# Antibody recognition of a Gcp-like domain from Desulfurella

The target, a Gcp-like domain-containing protein from Desulfurella: MAFFEGELLIDSIFVEKAIHSVRIISTFDALLEKTQLHIFDIETLYVTIGPGRYSSLRVTLSAIKGLFFDFSGLVYCVNTMDLIAANCLHSDCLSVSKKTSKGEIMYYYNTNKIVKRLNNYNKNCQNCNGASDIKNLFRIDKKLFIKCSLSSIVPIY

The starting antibody Fv: VH: EVQLVESGGGLVQPGGSLRLSCAASGFTISDYIIHWVRQAPGKGLEWVARILPRAGRTRYADSVKGRFTISADTSKNTAYLQMNSLRAEDTAVYYCAREIDGGFPSPGTLEYWGQGTLVTVSS VL: DIQMTQSPSSLSASVGDRVTITCRASQDLSKYGPYSVAWYQQKPGKAPKLLIYWNDRLESGVPSRFSGSGSGTDFTLTISSLQPEDFATYYCQQSVGTPPTFGQGTKVEIK

A model of the two together, with the target as the first chain:
Amino acid sequence: MAFFEGELLIDSIFVEKAIHSVRIISTFDALLEKTQLHIFDIETLYVTIGPGRYSSLRVTLSAIKGLFFDFSGLVYCVNTMDLIAANCLHSDCLSVSKKTSKGEIMYYYNTNKIVKRLNNYNKNCQNCNGASDIKNLFRIDKKLFIKCSLSSIVPIY
Amino acid sequence: EVQLVESGGGLVQPGGSLRLSCAASGFTISDYIIHWVRQAPGKGLEWVARILPRAGRTRYADSVKGRFTISADTSKNTAYLQMNSLRAEDTAVYYCAREIDGGFPSPGTLEYWGQGTLVTVSS
Amino acid sequence: DIQMTQSPSSLSASVGDRVTITCRASQDLSKYGPYSVAWYQQKPGKAPKLLIYWNDRLESGVPSRFSGSGSGTDFTLTISSLQPEDFATYYCQQSVGTPPTFGQGTKVEIK
Repeated sequence: MAFFEGELLIDSIFVEKAIHSVRIISTFDALLEKTQLHIFDIETLYVTIGPGRYSSLRVTLSAIKGLFFDFSGLVYCVNTMDLIAANCLHSDCLSVSKKTSKGEIMYYYNTNKIVKRLNNYNKNCQNCNGASDIKNLFRIDKKLFIKCSLSSIVPIY
Repeated sequence: EVQLVESGGGLVQPGGSLRLSCAASGFTISDYIIHWVRQAPGKGLEWVARILPRAGRTRYADSVKGRFTISADTSKNTAYLQMNSLRAEDTAVYYCAREIDGGFPSPGTLEYWGQGTLVTVSS
Repeated sequence: DIQMTQSPSSLSASVGDRVTITCRASQDLSKYGPYSVAWYQQKPGKAPKLLIYWNDRLESGVPSRFSGSGSGTDFTLTISSLQPEDFATYYCQQSVGTPPTFGQGTKVEIK
């Protein structure tokens, strides 16, 4: 867990915005002490749900559910592939793919200004790779964030 | 379609009270932060209050603290502004607004606004 | 509180003109994050309408002639070719500080 310019990423999960706003995604005692925030001051969580490794997603989601077991704020689910697309800006057509237990998932993006998911694919799209970077959350079209609840999150393995 | 409809404005004497309503449709208010913003006649916009309805968490402008109360009834999909001890300087059009979806990094951005309701405080 | 100061307070322009409105924050907003400013359009008797969020992101359904730029303390709304429906009052807003605060407005009038 980190605040707005430094982010603690725990395996494709959580962005913390810890300015004067209490929008925080991940927690540990040191960050809360450093920022003078109480965990109950957090109003919004951003949770990455995969695709990703089963063991990492399971451990991370369990930790979050434990830390925020009575959380009454807002929760947004974020697809990890959307964050990967933010690695490759300024493209008319970009592809990101990930293997899952149910096969390969592939999405197509326009990243000219912000990351937007395309409905149709183009065979000439540039491939985009790399690790997700939670600092790129602000580069993603707000329509791609999905309202969710911690109790009902279904990760993508 | 997202809509916000304010009601409850009117003429009131100084020291009086009014309750404004903000009826929401096309979305569930417990999923968003709801704001009140006011505009005095011929003047600019002034933020008044906000609520996170699911948590019941509220914030107020200093000019209205102790006099105004923002609340929500999620079963009616409606937010309220209870205004007490009204003063002449509270005369304004009052707008309710919904905070932008996915508000990081600028959480107080107001995406949808109601049409406004006029409150006139005059003796 | 963070004050937002707009310039100019009003301007007169013709259809087709390029219009630039500036907004200055009373403190450096970059310490709150990289994106801190929104722009609203308000026509007489109507509610404000969001045009630009996060400094430079165009809201859905807003014409591409509108653009935002800036960082730190200085922010700009630009209308590249003014249209008849663009005569309105424009407000900037910072939303990273508490309370959120608006500029005093810039009225764009037909010449």

Antibody residues are labelled HC (heavy chain) or LC (light chain) and numbered sequentially along each chain; unlabelled residues belong to the target. All structures and binding effects here are computed, and none has been tested experimentally.

At the centre of the site, HC Phe104 of CDR-H3 rests against strand residue Tyr46 and helix residues Leu137 and Phe138, while neighbouring glycines make backbone hydrogen bonds to Tyr46 and Tyr76. CDR-H2 covers Glu43 and Ser72 to Leu74. Antibody carboxylates pair with Lys142 and Lys147, and CDR-L2 reaches Ile114.

Each candidate is compared with the parent sequence, the best design up to that point.

## 1. CDR-H1 and the LC framework

In the presence of HC p.Asp31Ser, HC p.Ile33Thr and LC p.Tyr53Phe, predicted binding appears greatly diminished. In the parent, HC Asp31 holds Lys147, HC Ile33 grazes Glu43 and Leu74, and LC Tyr53 lies against Lys142. Removing a charge and a hydroxyl near lysines may be costly, but no reliable complex emerges to confirm this.

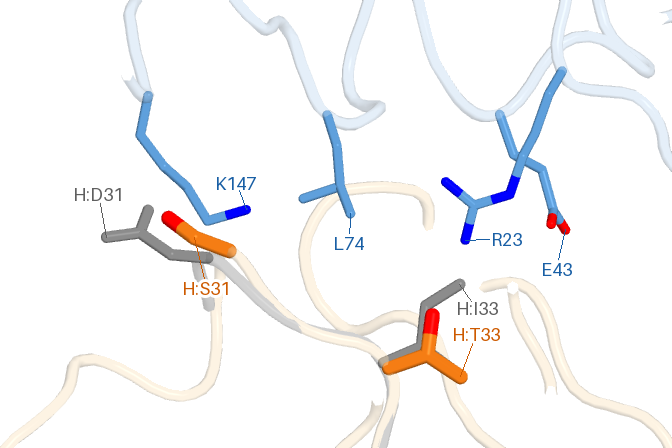
HC p.Asp31Ser and HC p.Ile33Thr overlaid on the parent pose near Glu43, Leu74 and Lys147, with old side chains gray, new ones orange and target residues blue. The close-ups each come from a single predicted structure, whose polar contacts are dashed; a bond that most other predictions lack is treated as absent in the text.

## 2. CDR-H2, CDR-H3 and CDR-L1

HC p.Arg54Tyr, HC p.Gly102Met and LC p.Tyr32Ile may render the antibody far less potent at binding, by prediction. HC Arg54 had hydrogen-bonded to the Gly73 backbone, HC Gly102 to Tyr76, and LC Tyr32 had brushed Phe4. The new pose is uncertain; methionine may crowd a place where glycine allows close approach.

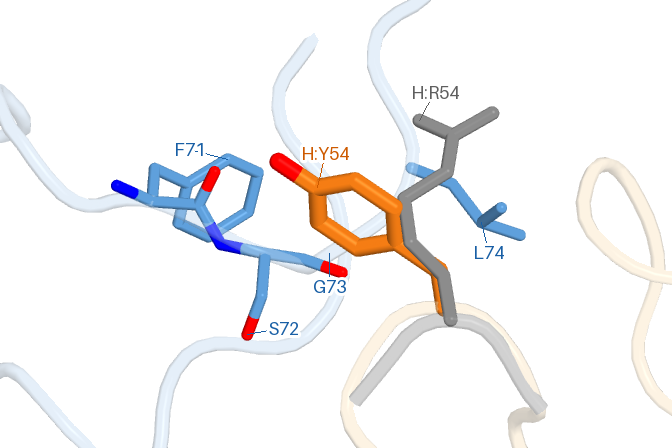
HC p.Arg54Tyr overlaid on the parent pose beside Ser72, Gly73 and Leu74.

## 3. CDR-H3 and CDR-L1

The predicted affinity conferred by HC p.Gly102Glu, LC p.Lys31Pro and LC p.Tyr32Phe trails far behind the parent's. LC Lys31 had no steady contact and LC Tyr32 only a slight one. A second side chain in place of HC Gly102 again suggests crowding near Tyr76, although the accompanying mutations and an unresolved pose leave this open.

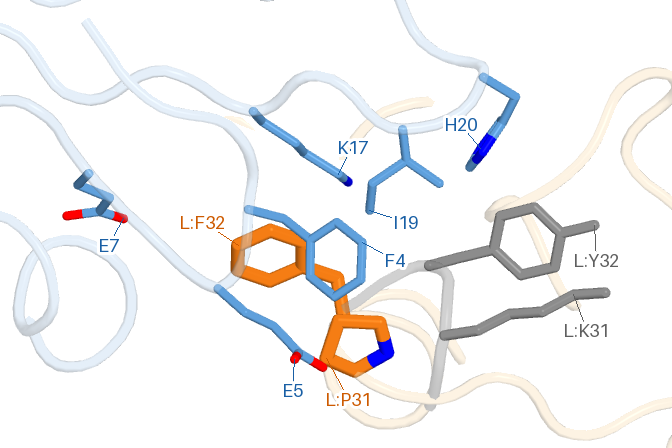
LC p.Tyr32Phe and LC p.Lys31Pro overlaid on the parent pose near Phe4, Glu5 and Glu7.

## 4. CDR-L1 and CDR-L2

Together, LC p.Tyr32Arg, LC p.Pro34Glu and LC p.Arg57Ser are predicted to weaken binding. The original residues touch Phe4, Phe138 and Ile114, respectively, the first two only lightly. Serine may be too short to cover Ile114, but the complex cannot be modelled with confidence.

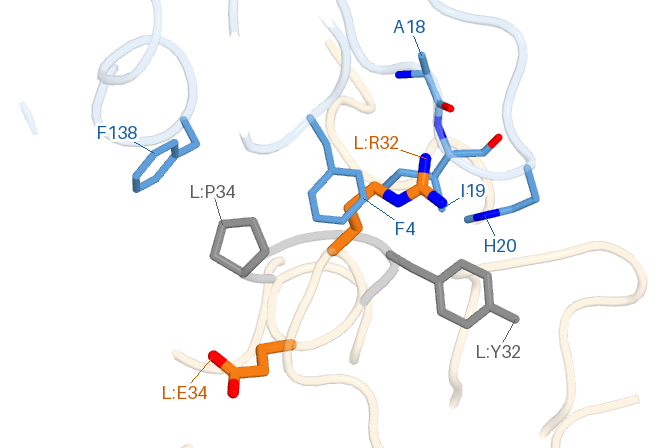
LC p.Tyr32Arg and LC p.Pro34Glu overlaid on the parent pose near Phe4, His20 and Phe138.

## 5. LC position 34

With LC p.Pro34Lys in place, modelled binding is stronger than for the parent sequence. Proline barely reached Phe138, and lysine makes no steady contact, so direct interactions do not explain the gain. The pose shifts, perhaps because losing the proline ring frees CDR-L1. This candidate becomes the parent.

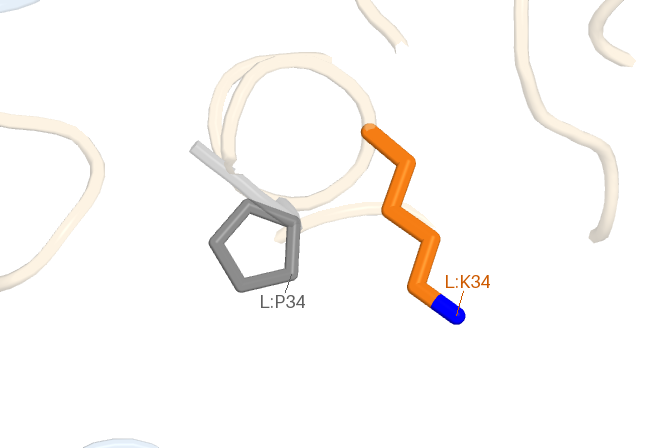
LC p.Pro34Lys, with the earlier antibody overlaid on the new pose and no target residue close enough to draw.

## 6. HC position 106

The HC p.Ser106Val variant probably binds worse, according to the model. Neither residue steadily touches the target, but HC Ile33 loses its contact with Leu74. The branched valine may alter how CDR-H3 seats the neighbouring loops. The parent is retained.

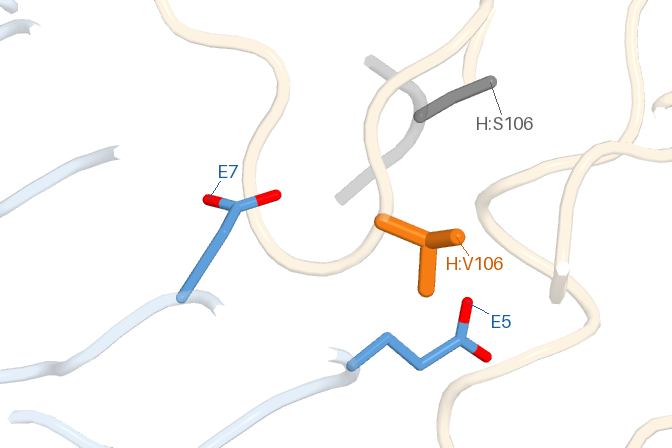
HC p.Ser106Val near Glu5 and Glu7.

## 7. CDR-H1, CDR-H2 and CDR-L2

In the presence of HC p.Ser30Asn, HC p.Arg57Ile and LC p.Glu59Ala, predicted binding appears sharply reduced. HC Ser30 only skimmed Leu74, but the other mutations remove salt bridges on opposite flanks: HC Arg57 with Glu43, and LC Glu59 with Lys142. Their joint loss may matter, though no dependable pose is available.

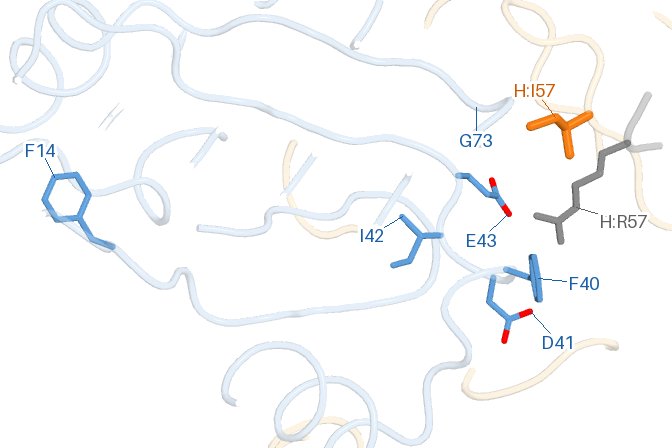
HC p.Arg57Ile near Phe40, Asp41 and Glu43.

## 8. HC position 104

HC p.Phe104Ser is predicted to make the antibody less potent at binding. Phenylalanine contacted Leu9, Asp11, Tyr46, Leu137 and Phe138, and its backbone bonded to Tyr46. Serine merely grazes Tyr46, Lys142 and Phe145. The pose shifts and LC Trp54 meets Phe138, apparently without compensating. This single mutation suggests that the largely hydrophobic pocket needs a substantial nonpolar occupant.

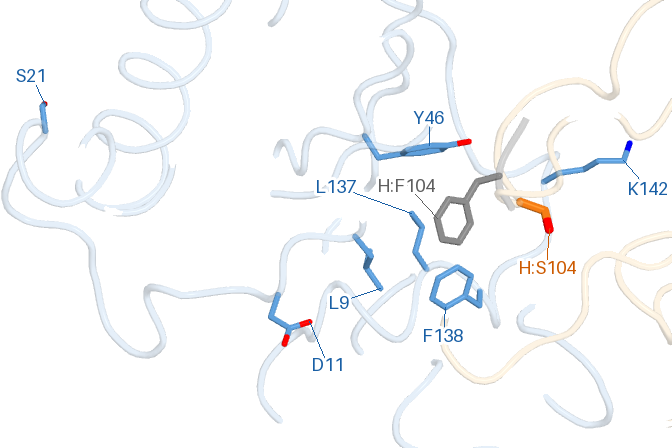
HC p.Phe104Ser among Leu9, Tyr46, Leu137 and Phe138.

## 9. CDR-H2 and CDR-H3

The computed affinity conferred by HC p.Leu52Tyr, HC p.Arg57Ile and HC p.Phe104Tyr falls well below the parent's. HC Leu52 had covered Glu43 and Leu74, with HC Arg57 also engaging Glu43. Tyrosine adds bulk there and introduces a hydroxyl into the central pocket. Either could interfere, but the pose is too uncertain to tell.

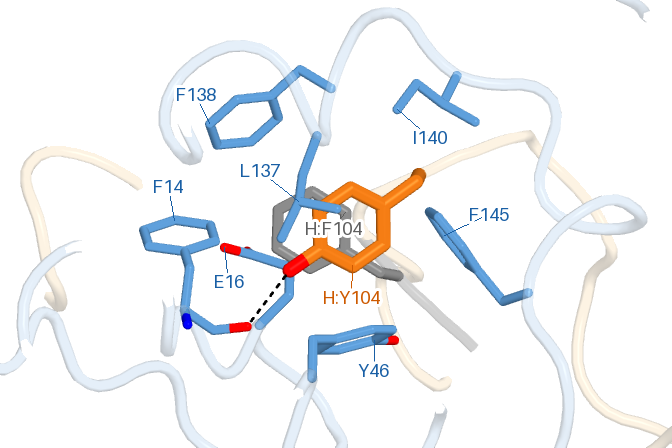
HC p.Phe104Tyr near Tyr46, Leu137, Phe138 and Phe145.

## 10. CDR-H1, CDR-H2 and the LC framework

HC p.Tyr32Phe, HC p.Arg57Gln and LC p.Tyr53Phe are expected to weaken binding greatly. The tyrosines, which lay against Lys147 and Lys142, lose their hydroxyls, and neutral glutamine cannot form the salt bridge to Glu43. These modest changes may add up, though no credible complex shows how.

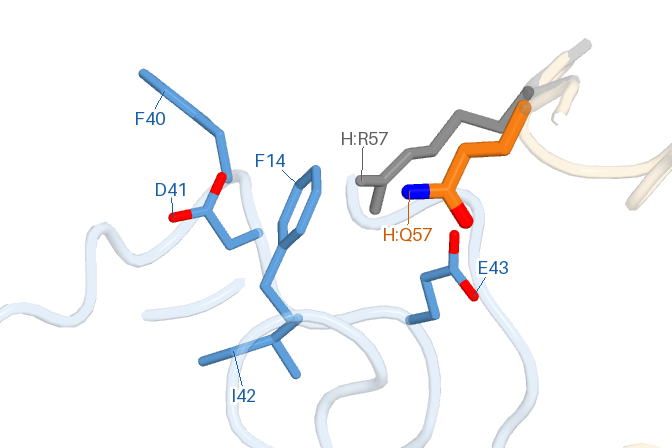
HC p.Arg57Gln overlaid on the parent pose near Phe40, Asp41 and Glu43.

## 11. HC position 99

With HC p.Glu99Gln in place, predicted binding is about the same as for the parent sequence. Neither side chain steadily contacts the target. As the pose shifts, HC Phe104 trades Phe138 for Glu7, HC Pro105 meets Phe4, and the HC Ser106 backbone bonds to Glu7. These exchanges seem to balance, and the parent stays.

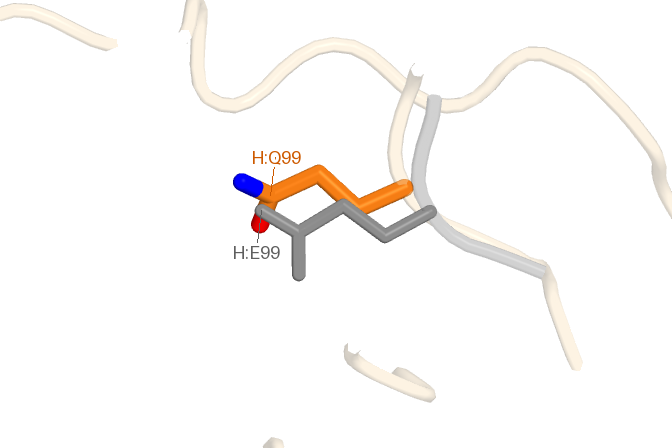
HC p.Glu99Gln, with no target residue close enough to draw.

## 12. CDR-H3, CDR-L1 and CDR-L2

The variant carrying HC p.Ser106Val, LC p.Ser36Asp and LC p.Arg57Glu probably binds better, as modelled. LC Glu57 keeps the arginine's contact with Ile114 and forms salt bridges with Lys113 and Lys116, a plausible benefit of reversing charge beside two lysines. LC Lys34 takes over the arginine's hydrogen bond to the Phe138 backbone.

The HC Val106 backbone now bonds to Tyr46, while LC Asp36 makes no steady contact. HC Phe104 gains Phe145 and the LC Asp56 backbone bonds to Lys113, although LC Glu59 loses Lys142. Valine alone was unfavourable, so its effect may depend on context. All three mutations enter the parent.

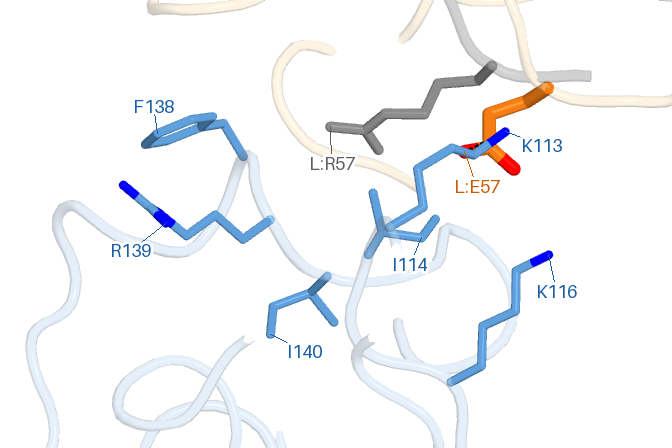
LC p.Arg57Glu beside Lys113, Ile114 and Lys116.

## 13. CDR-H1, CDR-H3 and CDR-L1

In the presence of HC p.Asp31Lys, HC p.Pro105Phe and LC p.Tyr32Ile, computed binding appears much diminished. The first puts a positive charge where aspartate met Lys147. The second replaces a proline that skimmed Glu7 and Tyr46, and the third removes a ring from Phe4. Repulsion or loop distortion is plausible, but the pose remains undetermined.

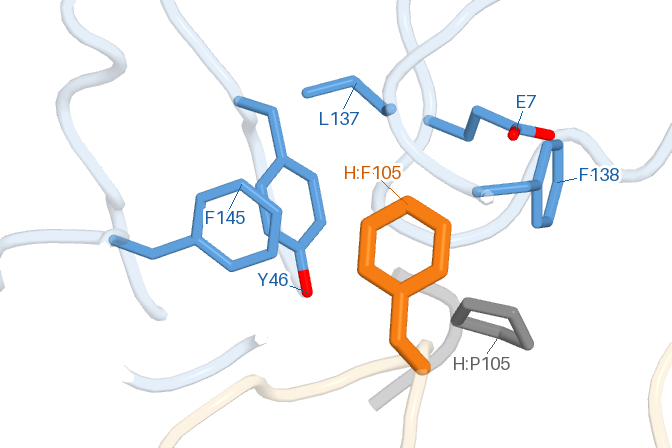
HC p.Pro105Phe near Glu7, Tyr46 and Phe138.

## 14. CDR-H2, CDR-H3 and CDR-L1

HC p.Ala55Pro, HC p.Pro105Arg and LC p.Tyr32Phe may leave the antibody far less potent at binding in the model. HC Pro55 barely retains alanine's contact with Ser72. HC Arg105 reaches Phe4, the ring at LC 32 moves from Phe4 to Leu9, and LC Lys34 loses its bond to Phe138. Moving prolines into and out of loops may disturb their shapes more than new contacts can repay.

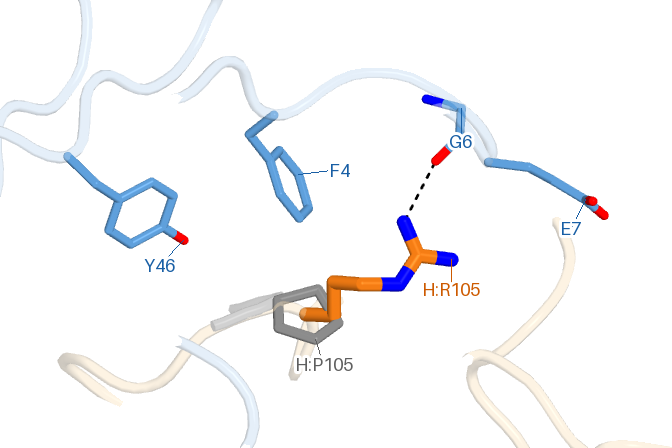
HC p.Pro105Arg near Phe4, Glu7 and Tyr46.

## 15. CDR-H2, CDR-H3 and CDR-L3

The predicted affinity conferred by HC p.Arg57Trp, HC p.Glu99Gln and LC p.Thr98Tyr exceeds that of the parent sequence. Tryptophan gives up arginine's salt bridge to Glu43 and hydrogen bonds to the Phe40 and Asp41 backbones, and instead lies against Glu43 and Gly73. HC Leu52 gains Gly73, HC Val106 gains Tyr76, and HC Arg54 exchanges packing on Ser72 for a hydrogen bond to its backbone.

Neither HC 99 nor LC 98 steadily touches the target, before or after. A broad ring may thus substitute for charge at HC 57, although its contribution is not isolated. All three mutations are carried forward.

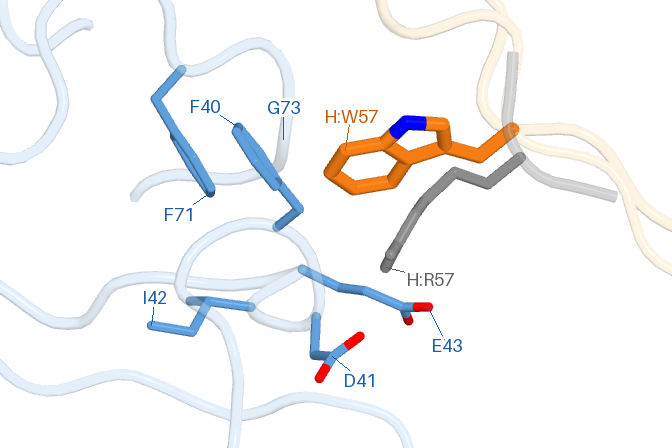
HC p.Arg57Trp near Asp41, Glu43 and Gly73.

## 16. CDR-H2 and CDR-H3

HC p.Trp57Ile, HC p.Gly103Lys and HC p.Phe104Tyr are predicted to weaken binding severely. They remove the ring covering Glu43 and Gly73, add a long side chain where glycine bonded to Tyr46, and make the pocket's occupant more polar. Each is a plausible liability, and without a trustworthy pose they cannot be separated.

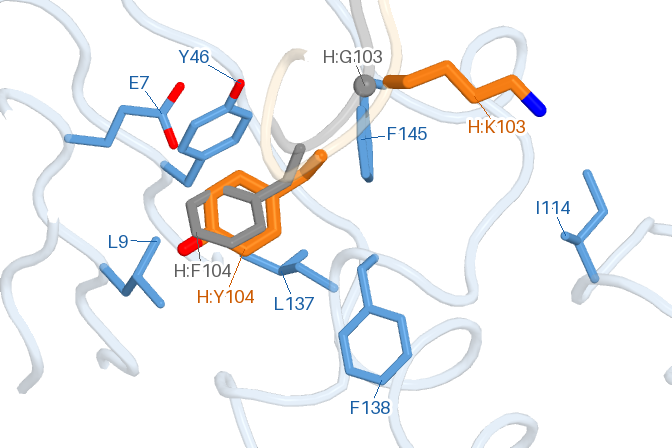
HC p.Phe104Tyr and HC p.Gly103Lys near Leu9, Tyr46, Leu137 and Phe138.

## What the target asks of a binder

Candidate 15 is the best design overall, with a confidently modelled interface and far better predicted binding than the starting antibody.

Its sequence: VH: EVQLVESGGGLVQPGGSLRLSCAASGFTISDYIIHWVRQAPGKGLEWVARILPRAGWTRYADSVKGRFTISADTSKNTAYLQMNSLRAEDTAVYYCARQIDGGFPVPGTLEYWGQGTLVTVSS VL: DIQMTQSPSSLSASVGDRVTITCRASQDLSKYGKYDVAWYQQKPGKAPKLLIYWNDELESGVPSRFSGSGSGTDFTLTISSLQPEDFATYYCQQSVGYPPTFGQGTKVEIK

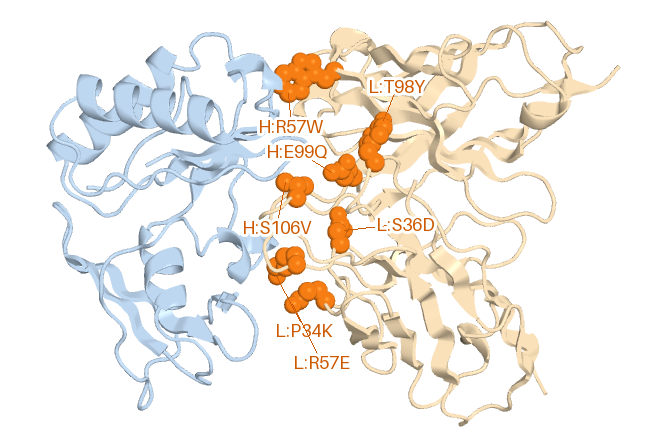
The final complex, with the target pale blue, the antibody pale orange and side chains that differ from the start as orange spheres.

At the centre, the predictions favour phenylalanine at HC 104, enclosed by Leu9, Tyr46, Leu137, Phe138 and Phe145. Glycines at HC 102 and 103 support it through backbone bonds to Tyr76 and Tyr46.

Around this core, they favour acids facing the target's lysines: HC Asp101 for Lys147, HC Glu111 for Lys142, and LC Asp56 and Glu57 for the Lys113 and Lys116 patch. On the other flank, HC Arg50 and Arg59 pair with Glu43, while HC Trp57 supplies a broad packing surface. In CDR-L1, lysine is preferred to proline at LC 34 and ultimately bonds to the Phe138 backbone, while LC Tyr32 engages Leu8 and Leu9.

The predictions argue most directly against shrinking HC Phe104 to serine or introducing HC Val106 alone. They also discourage replacing the two glycines, HC Asp31, HC Pro105 or LC Tyr32, and using tyrosine at HC 104 or isoleucine or glutamine at HC 57. These latter cautions rest only on combined mutations and are correspondingly less certain.